Researcher: The starting design is a nanobody against the transcriptional regulator YkgD from Enterobacteriaceae.

Target sequence, possibly a single domain: MDALSRLLMLNAPQGTIDKNCVLGSDWQLPHGAGELSVIRWHALTQGAAKLEMPTGEIFTLRPGNVVLLPQNSAHRLSHVDNESTCIVCGTLRLQHSARYFLTSLPETLFFSTG

Starting binder: QVQLVESGGGLVQPGGRLRLSCAASGFTSNRYYNQWYRQSPGTERELVAAIYYSGGYPDYGDSVKGRFTISRDNAKTTVYLEMNSLKPEDTATYYCSAKDKAGRYWGRGTQVTVSS

Backbone model:
Amino acid sequence: MDALSRLLMLNAPQGTIDKNCVLGSDWQLPHGAGELSVIRWHALTQGAAKLEMPTGEIFTLRPGNVVLLPQNSAHRLSHVDNESTCIVCGTLRLQHSARYFLTSLPETLFFSTG
Amino acid sequence: QVQLVESGGGLVQPGGRLRLSCAASGFTSNRYYNQWYRQSPGTERELVAAIYYSGGYPDYGDSVKGRFTISRDNAKTTVYLEMNSLKPEDTATYYCSAKDKAGRYWGRGTQVTVSS
Repeated sequence: MDALSRLLMLNAPQGTIDKNCVLGSDWQLPHGAGELSVIRWHALTQGAAKLEMPTGEIFTLRPGNVVLLPQNSAHRLSHVDNESTCIVCGTLRLQHSARYFLTSLPETLFFSTG
Repeated sequence: QVQLVESGGGLVQPGGRLRLSCAASGFTSNRYYNQWYRQSPGTERELVAAIYYSGGYPDYGDSVKGRFTISRDNAKTTVYLEMNSLKPEDTATYYCSAKDKAGRYWGRGTQVTVSS
């Protein structure tokens, strides 16, 4: 079990889940920076999305991709041309003390469910 | 070596204004983004404002929206915080922060005191 999984198991996290399905082009989902004890996450279920970090780094998400933002960093999700896109978004709230561990993690962690 | 140097703090009366500057040096590229934080004694550091590497998409904490403006001048490698309609609650040490792929960097801070 990796360190992030162990932290989540030991901290009994609480969180939210939202589903966003958008059609066509010109959509954007901006996210401001948030609390350091909160992990923001996005799971792409249909279509594609671009993830832009404040450094200008861009990543592409495809179905089965999940990104975690352990530092709750600002970012923007946006369309990839004319694809219909569904993204499941959410948070995991940890104990305040977890922020010290979370700030040691990369700003983005990517997973693929195969 | 990355360095961030804040300036422009001081004593001001309520309703006054100040402009903070943060000069950056030692970055190998412009692909870093900036934030301003503040901290009062006995509190945790609070995010005040943030801006993307390009100077786009400024964002603010709720307590300063409409009063503070962050901007970035890439030609001068400097970030600004324009602070208007200052309140006693804005009294704090203000820290410039920058972040790139390698990590987060902090300035030494500059004191802002809003008092009659």

How does it sit, numbering each chain sequentially rather than by an antibody scheme?

Modeller: However plausible, these structures and binding effects are all computed, not measured. Binder Y33, Y52 and Y53 gather around target P54 and its neighbours, with Y53 forming a backbone-to-backbone hydrogen bond to that proline. Binder Y57 rests on target R76, binder K99 reaches target Q71 and E107, and the binder's framework E44 hydrogen-bonds to target H96.

Researcher: With that as the parent, what does K99N do in CDR3? The lysine hydrogen-bonds to target Q71 and leans on E107.

Modeller: Predicted binding is about the same, so the parent stays. The asparagine hydrogen-bonds to target E107, while binder Y33 loses its own bond there. Gains and losses may cancel.

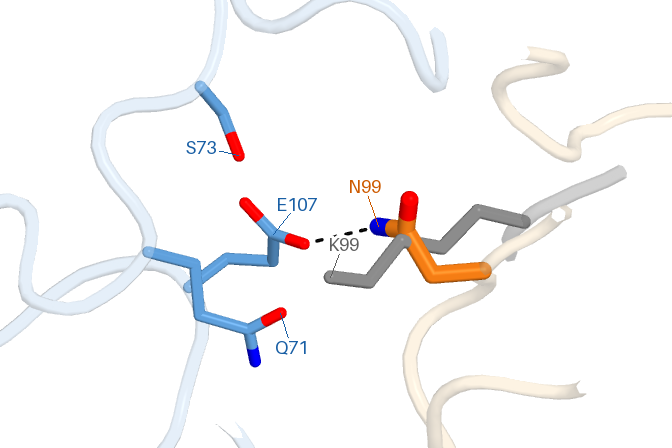
Binder K99N beside target Q71, S73 and E107, with the old side chain gray, the new one orange and target residues blue. These views use one predicted model apiece and draw its polar contacts as dashes; a bond that most other predictions lack is treated as absent in the text.

Researcher: What about Y52S in CDR2? That tyrosine lies against target E52, M53, P54 and R76.

Modeller: The candidate comes out far behind in the prediction and has no reliable placement. Serine is probably too small to cover that surface.

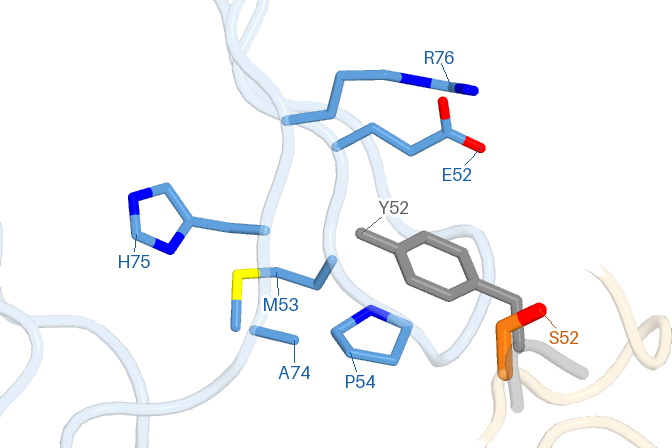
Binder Y52S with target E52, M53, P54, A74, H75 and R76.

Researcher: And Y52M, putting a longer, hydrophobic side chain on the same patch?

Modeller: It is predicted to bind much more weakly, with no convincing bound arrangement. A flexible chain seems a poor substitute for a flat ring.

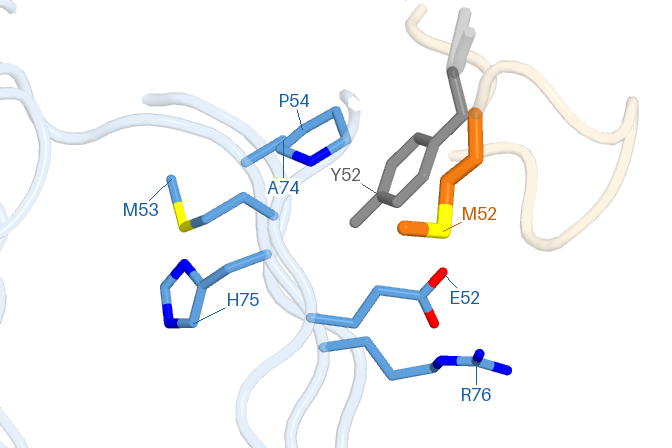
Binder Y52M with target E52, M53, P54, A74, H75 and R76.

Researcher: How does Y52V, a compact, branched replacement for that ring, fare?

Modeller: The modelled interface deteriorates sharply, leaving the binder's position uncertain. Valine presumably lacks the reach, and hydrophobicity alone appears insufficient.

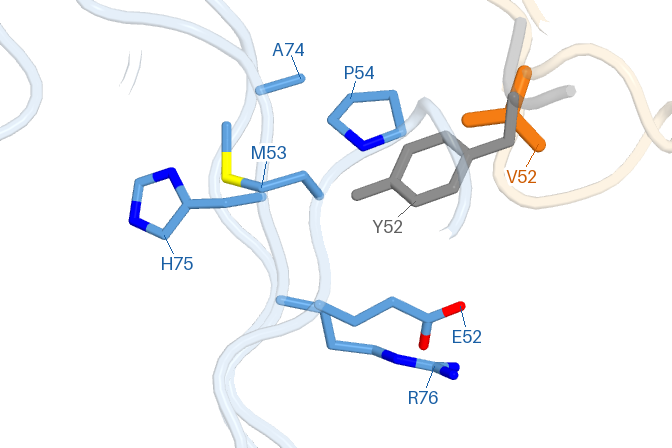
Binder Y52V with target E52, M53, P54, A74, H75 and R76.

Researcher: What does K99S make of the lysine's site by target Q71 and E107?

Modeller: It comes out roughly level in the prediction and is not kept. Serine touches and hydrogen-bonds to target E107, and binder Y33 again gives up its bond there, suggesting another even trade.

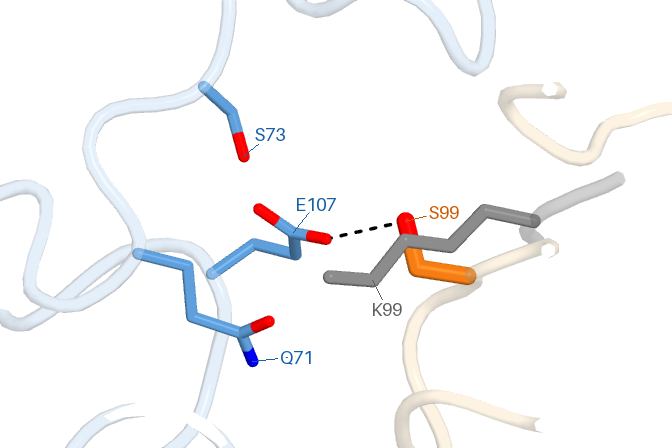
Binder K99S near target Q71, S73 and E107.

Researcher: Consider Y33S+Y52R. Besides the CDR2 ring, it replaces the CDR1 tyrosine that contacts target P54, T55 and E107.

Modeller: The pair is predicted to diminish binding greatly, and no dependable pose emerges. Removing two rings from around target P54 is a likely cause, though their shares cannot be separated.

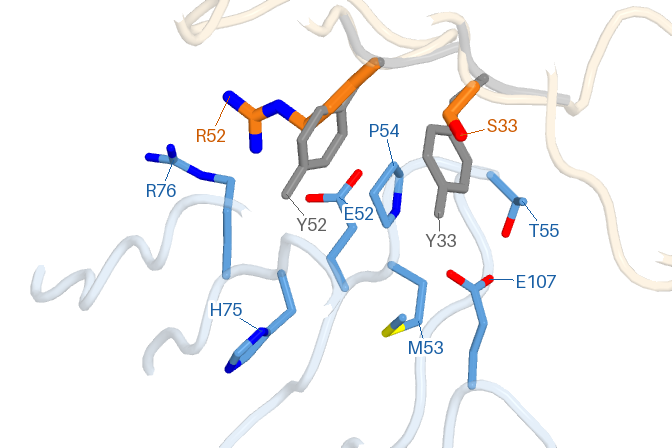
Binder Y33S+Y52R laid onto the parent's pose, with target E52, M53, P54, T55, H75, R76 and E107.

Researcher: And R31F in CDR1? The arginine only grazes target T55, G56 and E57.

Modeller: This candidate falls far behind in the prediction, without a settled position. Such light contacts don't explain the loss, although removing a positive charge near target E57 might contribute.

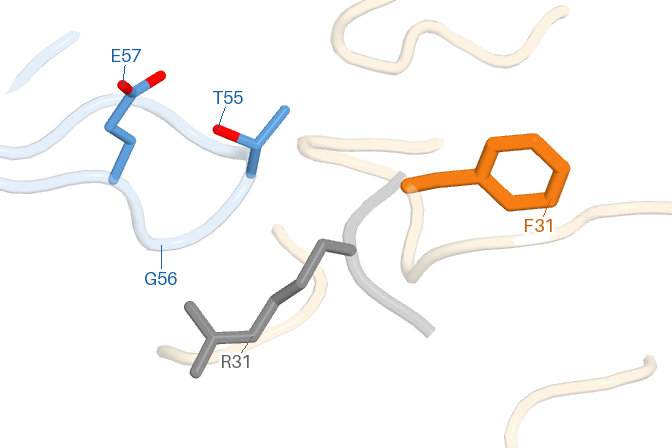
Binder R31F laid onto the parent's pose, beside target T55, G56 and E57.

Researcher: What about Y57N+D100T? The CDR2 tyrosine rests on target R76, and the CDR3 aspartate brushes target T55.

Modeller: Binding is predicted to be far weaker, and the binder cannot be placed with confidence. Losing the ring against the arginine could matter, but either mutation may be responsible.

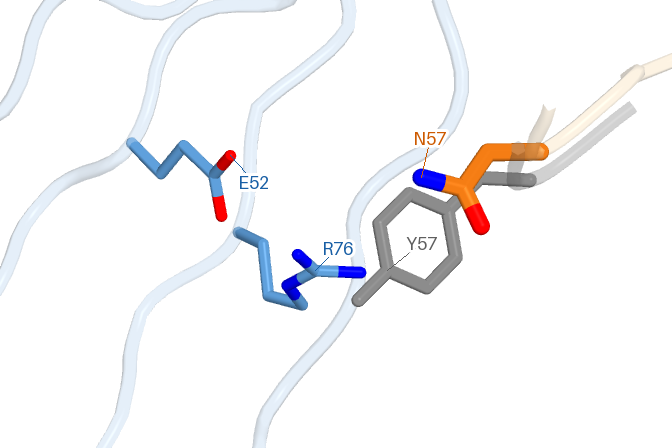
Binder Y57N near target E52 and R76.

Researcher: How does Y52W do in place of the tyrosine on target E52, M53, P54 and R76?

Modeller: It is predicted to boost binding, and this candidate becomes the parent. Tryptophan keeps those contacts and adds target H75. Given the serine, methionine and valine results, the patch seems to favor a broad aromatic face.

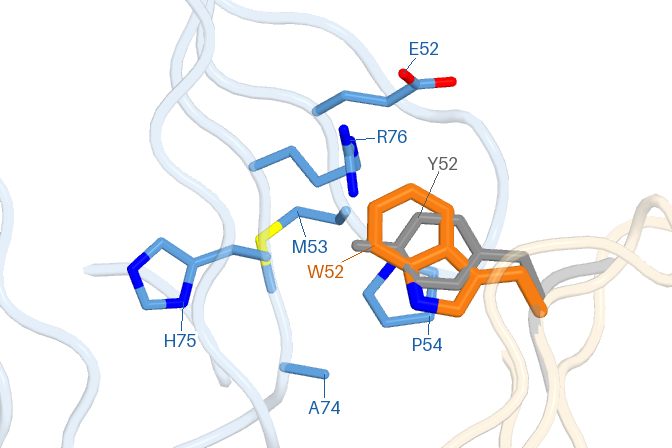
Binder Y52W with target E52, M53, P54, A74, H75 and R76.

Researcher: What happens with Y57D, swapping the ring on target R76 for a negative charge?

Modeller: The modelled interface deteriorates. Aspartate does form a salt bridge with target R76, but binder Y33 loses its contacts with target T55 and E107. The charge pair may not repay the lost packing and the cost of shedding water.

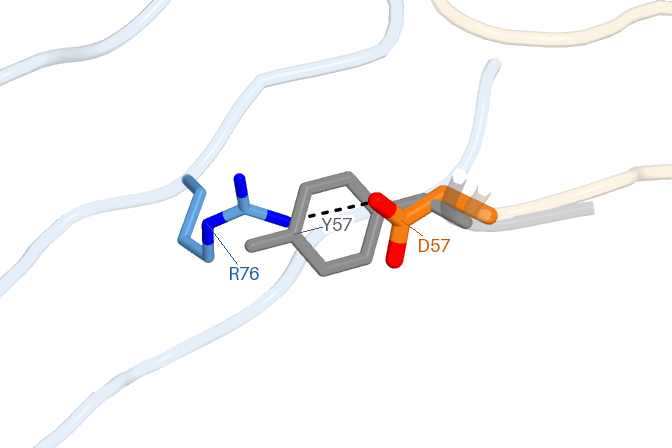
Binder Y57D beside target R76.

Researcher: And Y53F+K101S? In this parent, binder Y53 in CDR2 covers target P54, T55 and G56, while binder K101 in CDR3 forms a salt bridge with target E57.

Modeller: The pair comes out behind in the prediction. Phenylalanine retains the backbone bond to target P54 and most of the packing, but serine makes no lasting contact. The missing salt bridge is a plausible cause, though neither mutation is isolated.

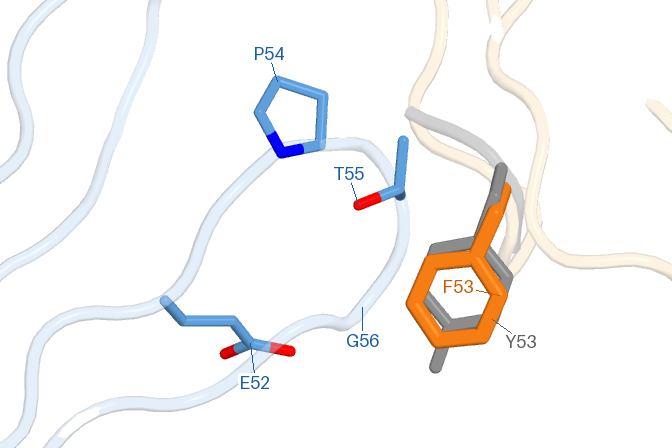
Binder Y53F with target E52, P54, T55 and G56.

Researcher: What if Y53G+K101F replaces that same ring and salt-bridging lysine?

Modeller: The candidate is predicted to bind far more weakly, with no trustworthy pose. Glycine removes the ring and may loosen the loop, while phenylalanine cannot form the salt bridge. Either or both could be costly.

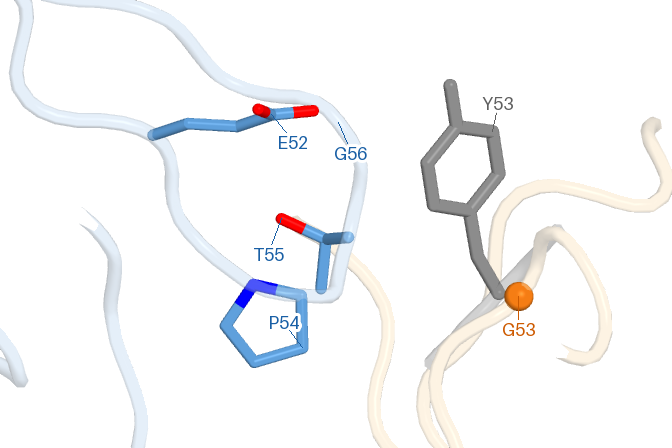
Binder Y53G with target E52, P54, T55 and G56.

Researcher: How does K99N behave in the parent carrying W52? Here the lysine just rests against target E107.

Modeller: It comes out ahead in the prediction and is carried forward. Asparagine hydrogen-bonds to target S73 and E107 and touches Q71. Binder Y33 trades target T55 and E107 for S73, binder W52 adds target A74, and binder Y37 meets target L36. A short amide can both donate and accept hydrogen bonds, which may suit this polar patch. Since the mutation was neutral earlier, its benefit appears to depend on binder W52.

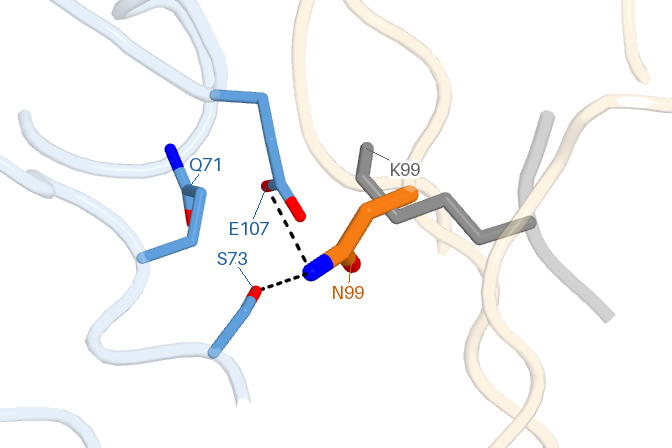
Binder K99N near target Q71, S73 and E107.

Researcher: What about Y57R, replacing the ring on target R76 with a positive charge?

Modeller: Predicted binding hardly changes, and tyrosine stays. The arginine forms a salt bridge with target E52 but sits close to the like-charged target R76, which binder W52 stops contacting. Attraction and repulsion probably offset each other.

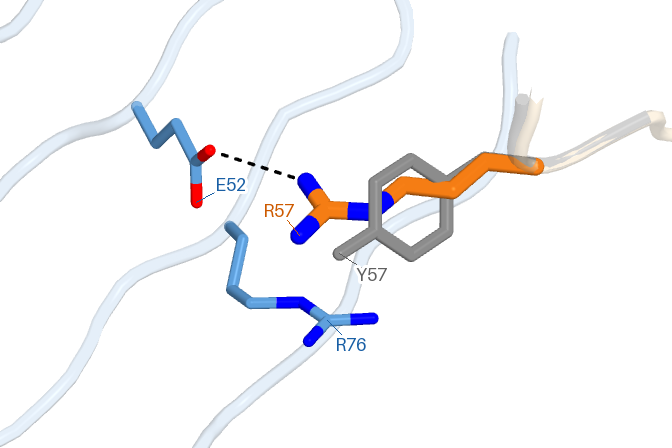
Binder Y57R near target E52 and R76.

Researcher: And Y32L+D59E? The CDR1 tyrosine skims target P54 and T55, and the CDR2 aspartate scarcely reaches target G32 and A33.

Modeller: The modelled interface improves, making this the parent. Leucine only brushes target P54, whereas glutamate lies against target G32 and hydrogen-bonds to the backbone of A33. Binder Y33 gains a bond to the backbone of target A74, while binder R31 loses one to target G56. Glutamate's extra reach may explain the gain, but the credit belongs to the pair.

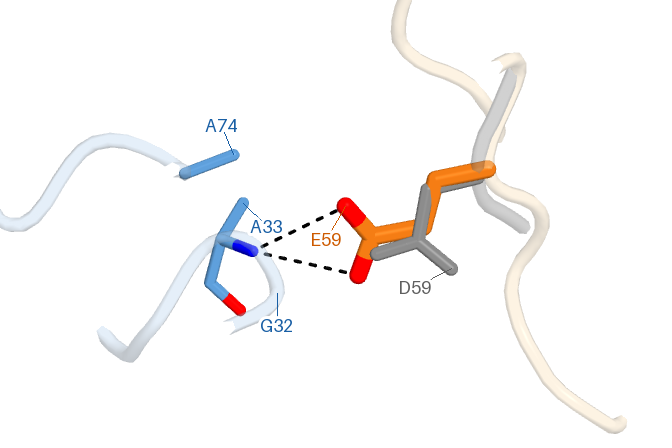
Binder D59E with target G32, A33 and A74.

Researcher: What does G103R do in CDR3? The glycine lightly touches target Q71, T103, L105 and P106.

Modeller: It is predicted to diminish binding. The arginine makes little contact, while binder N99 loses its hydrogen bond to target S73 and binder R104 loses bonds to the backbones of target Q71 and T103. Glycine may permit a loop shape that positions those residues.

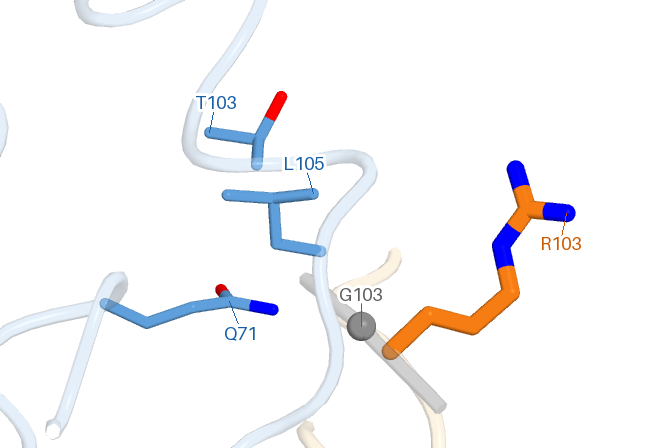
Binder G103R near target Q71, T103 and L105.

Researcher: Which design stands best overall?

Modeller: The one carrying Y32L+Y52W+D59E+K99N. It is predicted to bind much more tightly than the start, with a confidently modelled interface.

Final binder: QVQLVESGGGLVQPGGRLRLSCAASGFTSNRLYNQWYRQSPGTERELVAAIWYSGGYPEYGDSVKGRFTISRDNAKTTVYLEMNSLKPEDTATYYCSANDKAGRYWGRGTQVTVSS

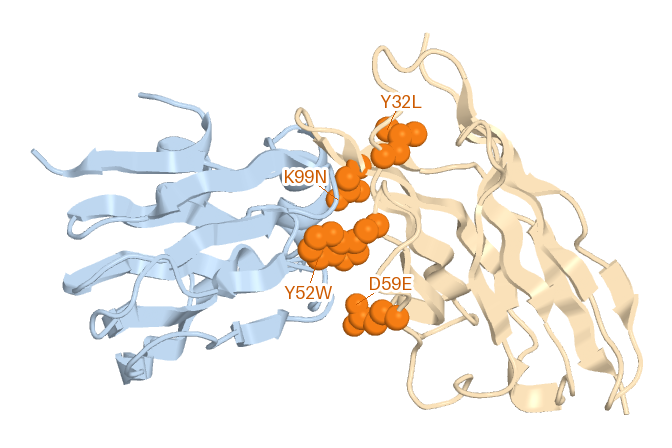
The final complex, with the target pale blue, the binder pale orange and the side chains that differ from the start as orange spheres.

Researcher: So what does this target want from a binder?

Modeller: The predictions favor aromatic rings around target P54: tyrosines at binder 33 and 53, and tryptophan at binder 52, spanning target E52 to P54 and A74 to R76. At binder 57, tyrosine suits target R76, with arginine about equal.

Around that core, they favor well-placed polar groups. With W52 present, binder N99 bonds to target S73 and E107. Binder E59, introduced alongside L32, reaches the backbone of target A33. Binder K101 meets target E57 and E107, and binder R104 bonds to target Q71 and T103. In the binder's framework, E44 pairs with target H96 and R99, while Y37 and W106 cover target L36.

They disfavor non-aromatic residues at binder 52, phenylalanine at 31, aspartate at 57 and arginine in place of glycine 103, as well as the joint replacements at 53 and 101. Neither new salt bridge from binder 57 improves predicted binding, so weigh each added contact against what it displaces.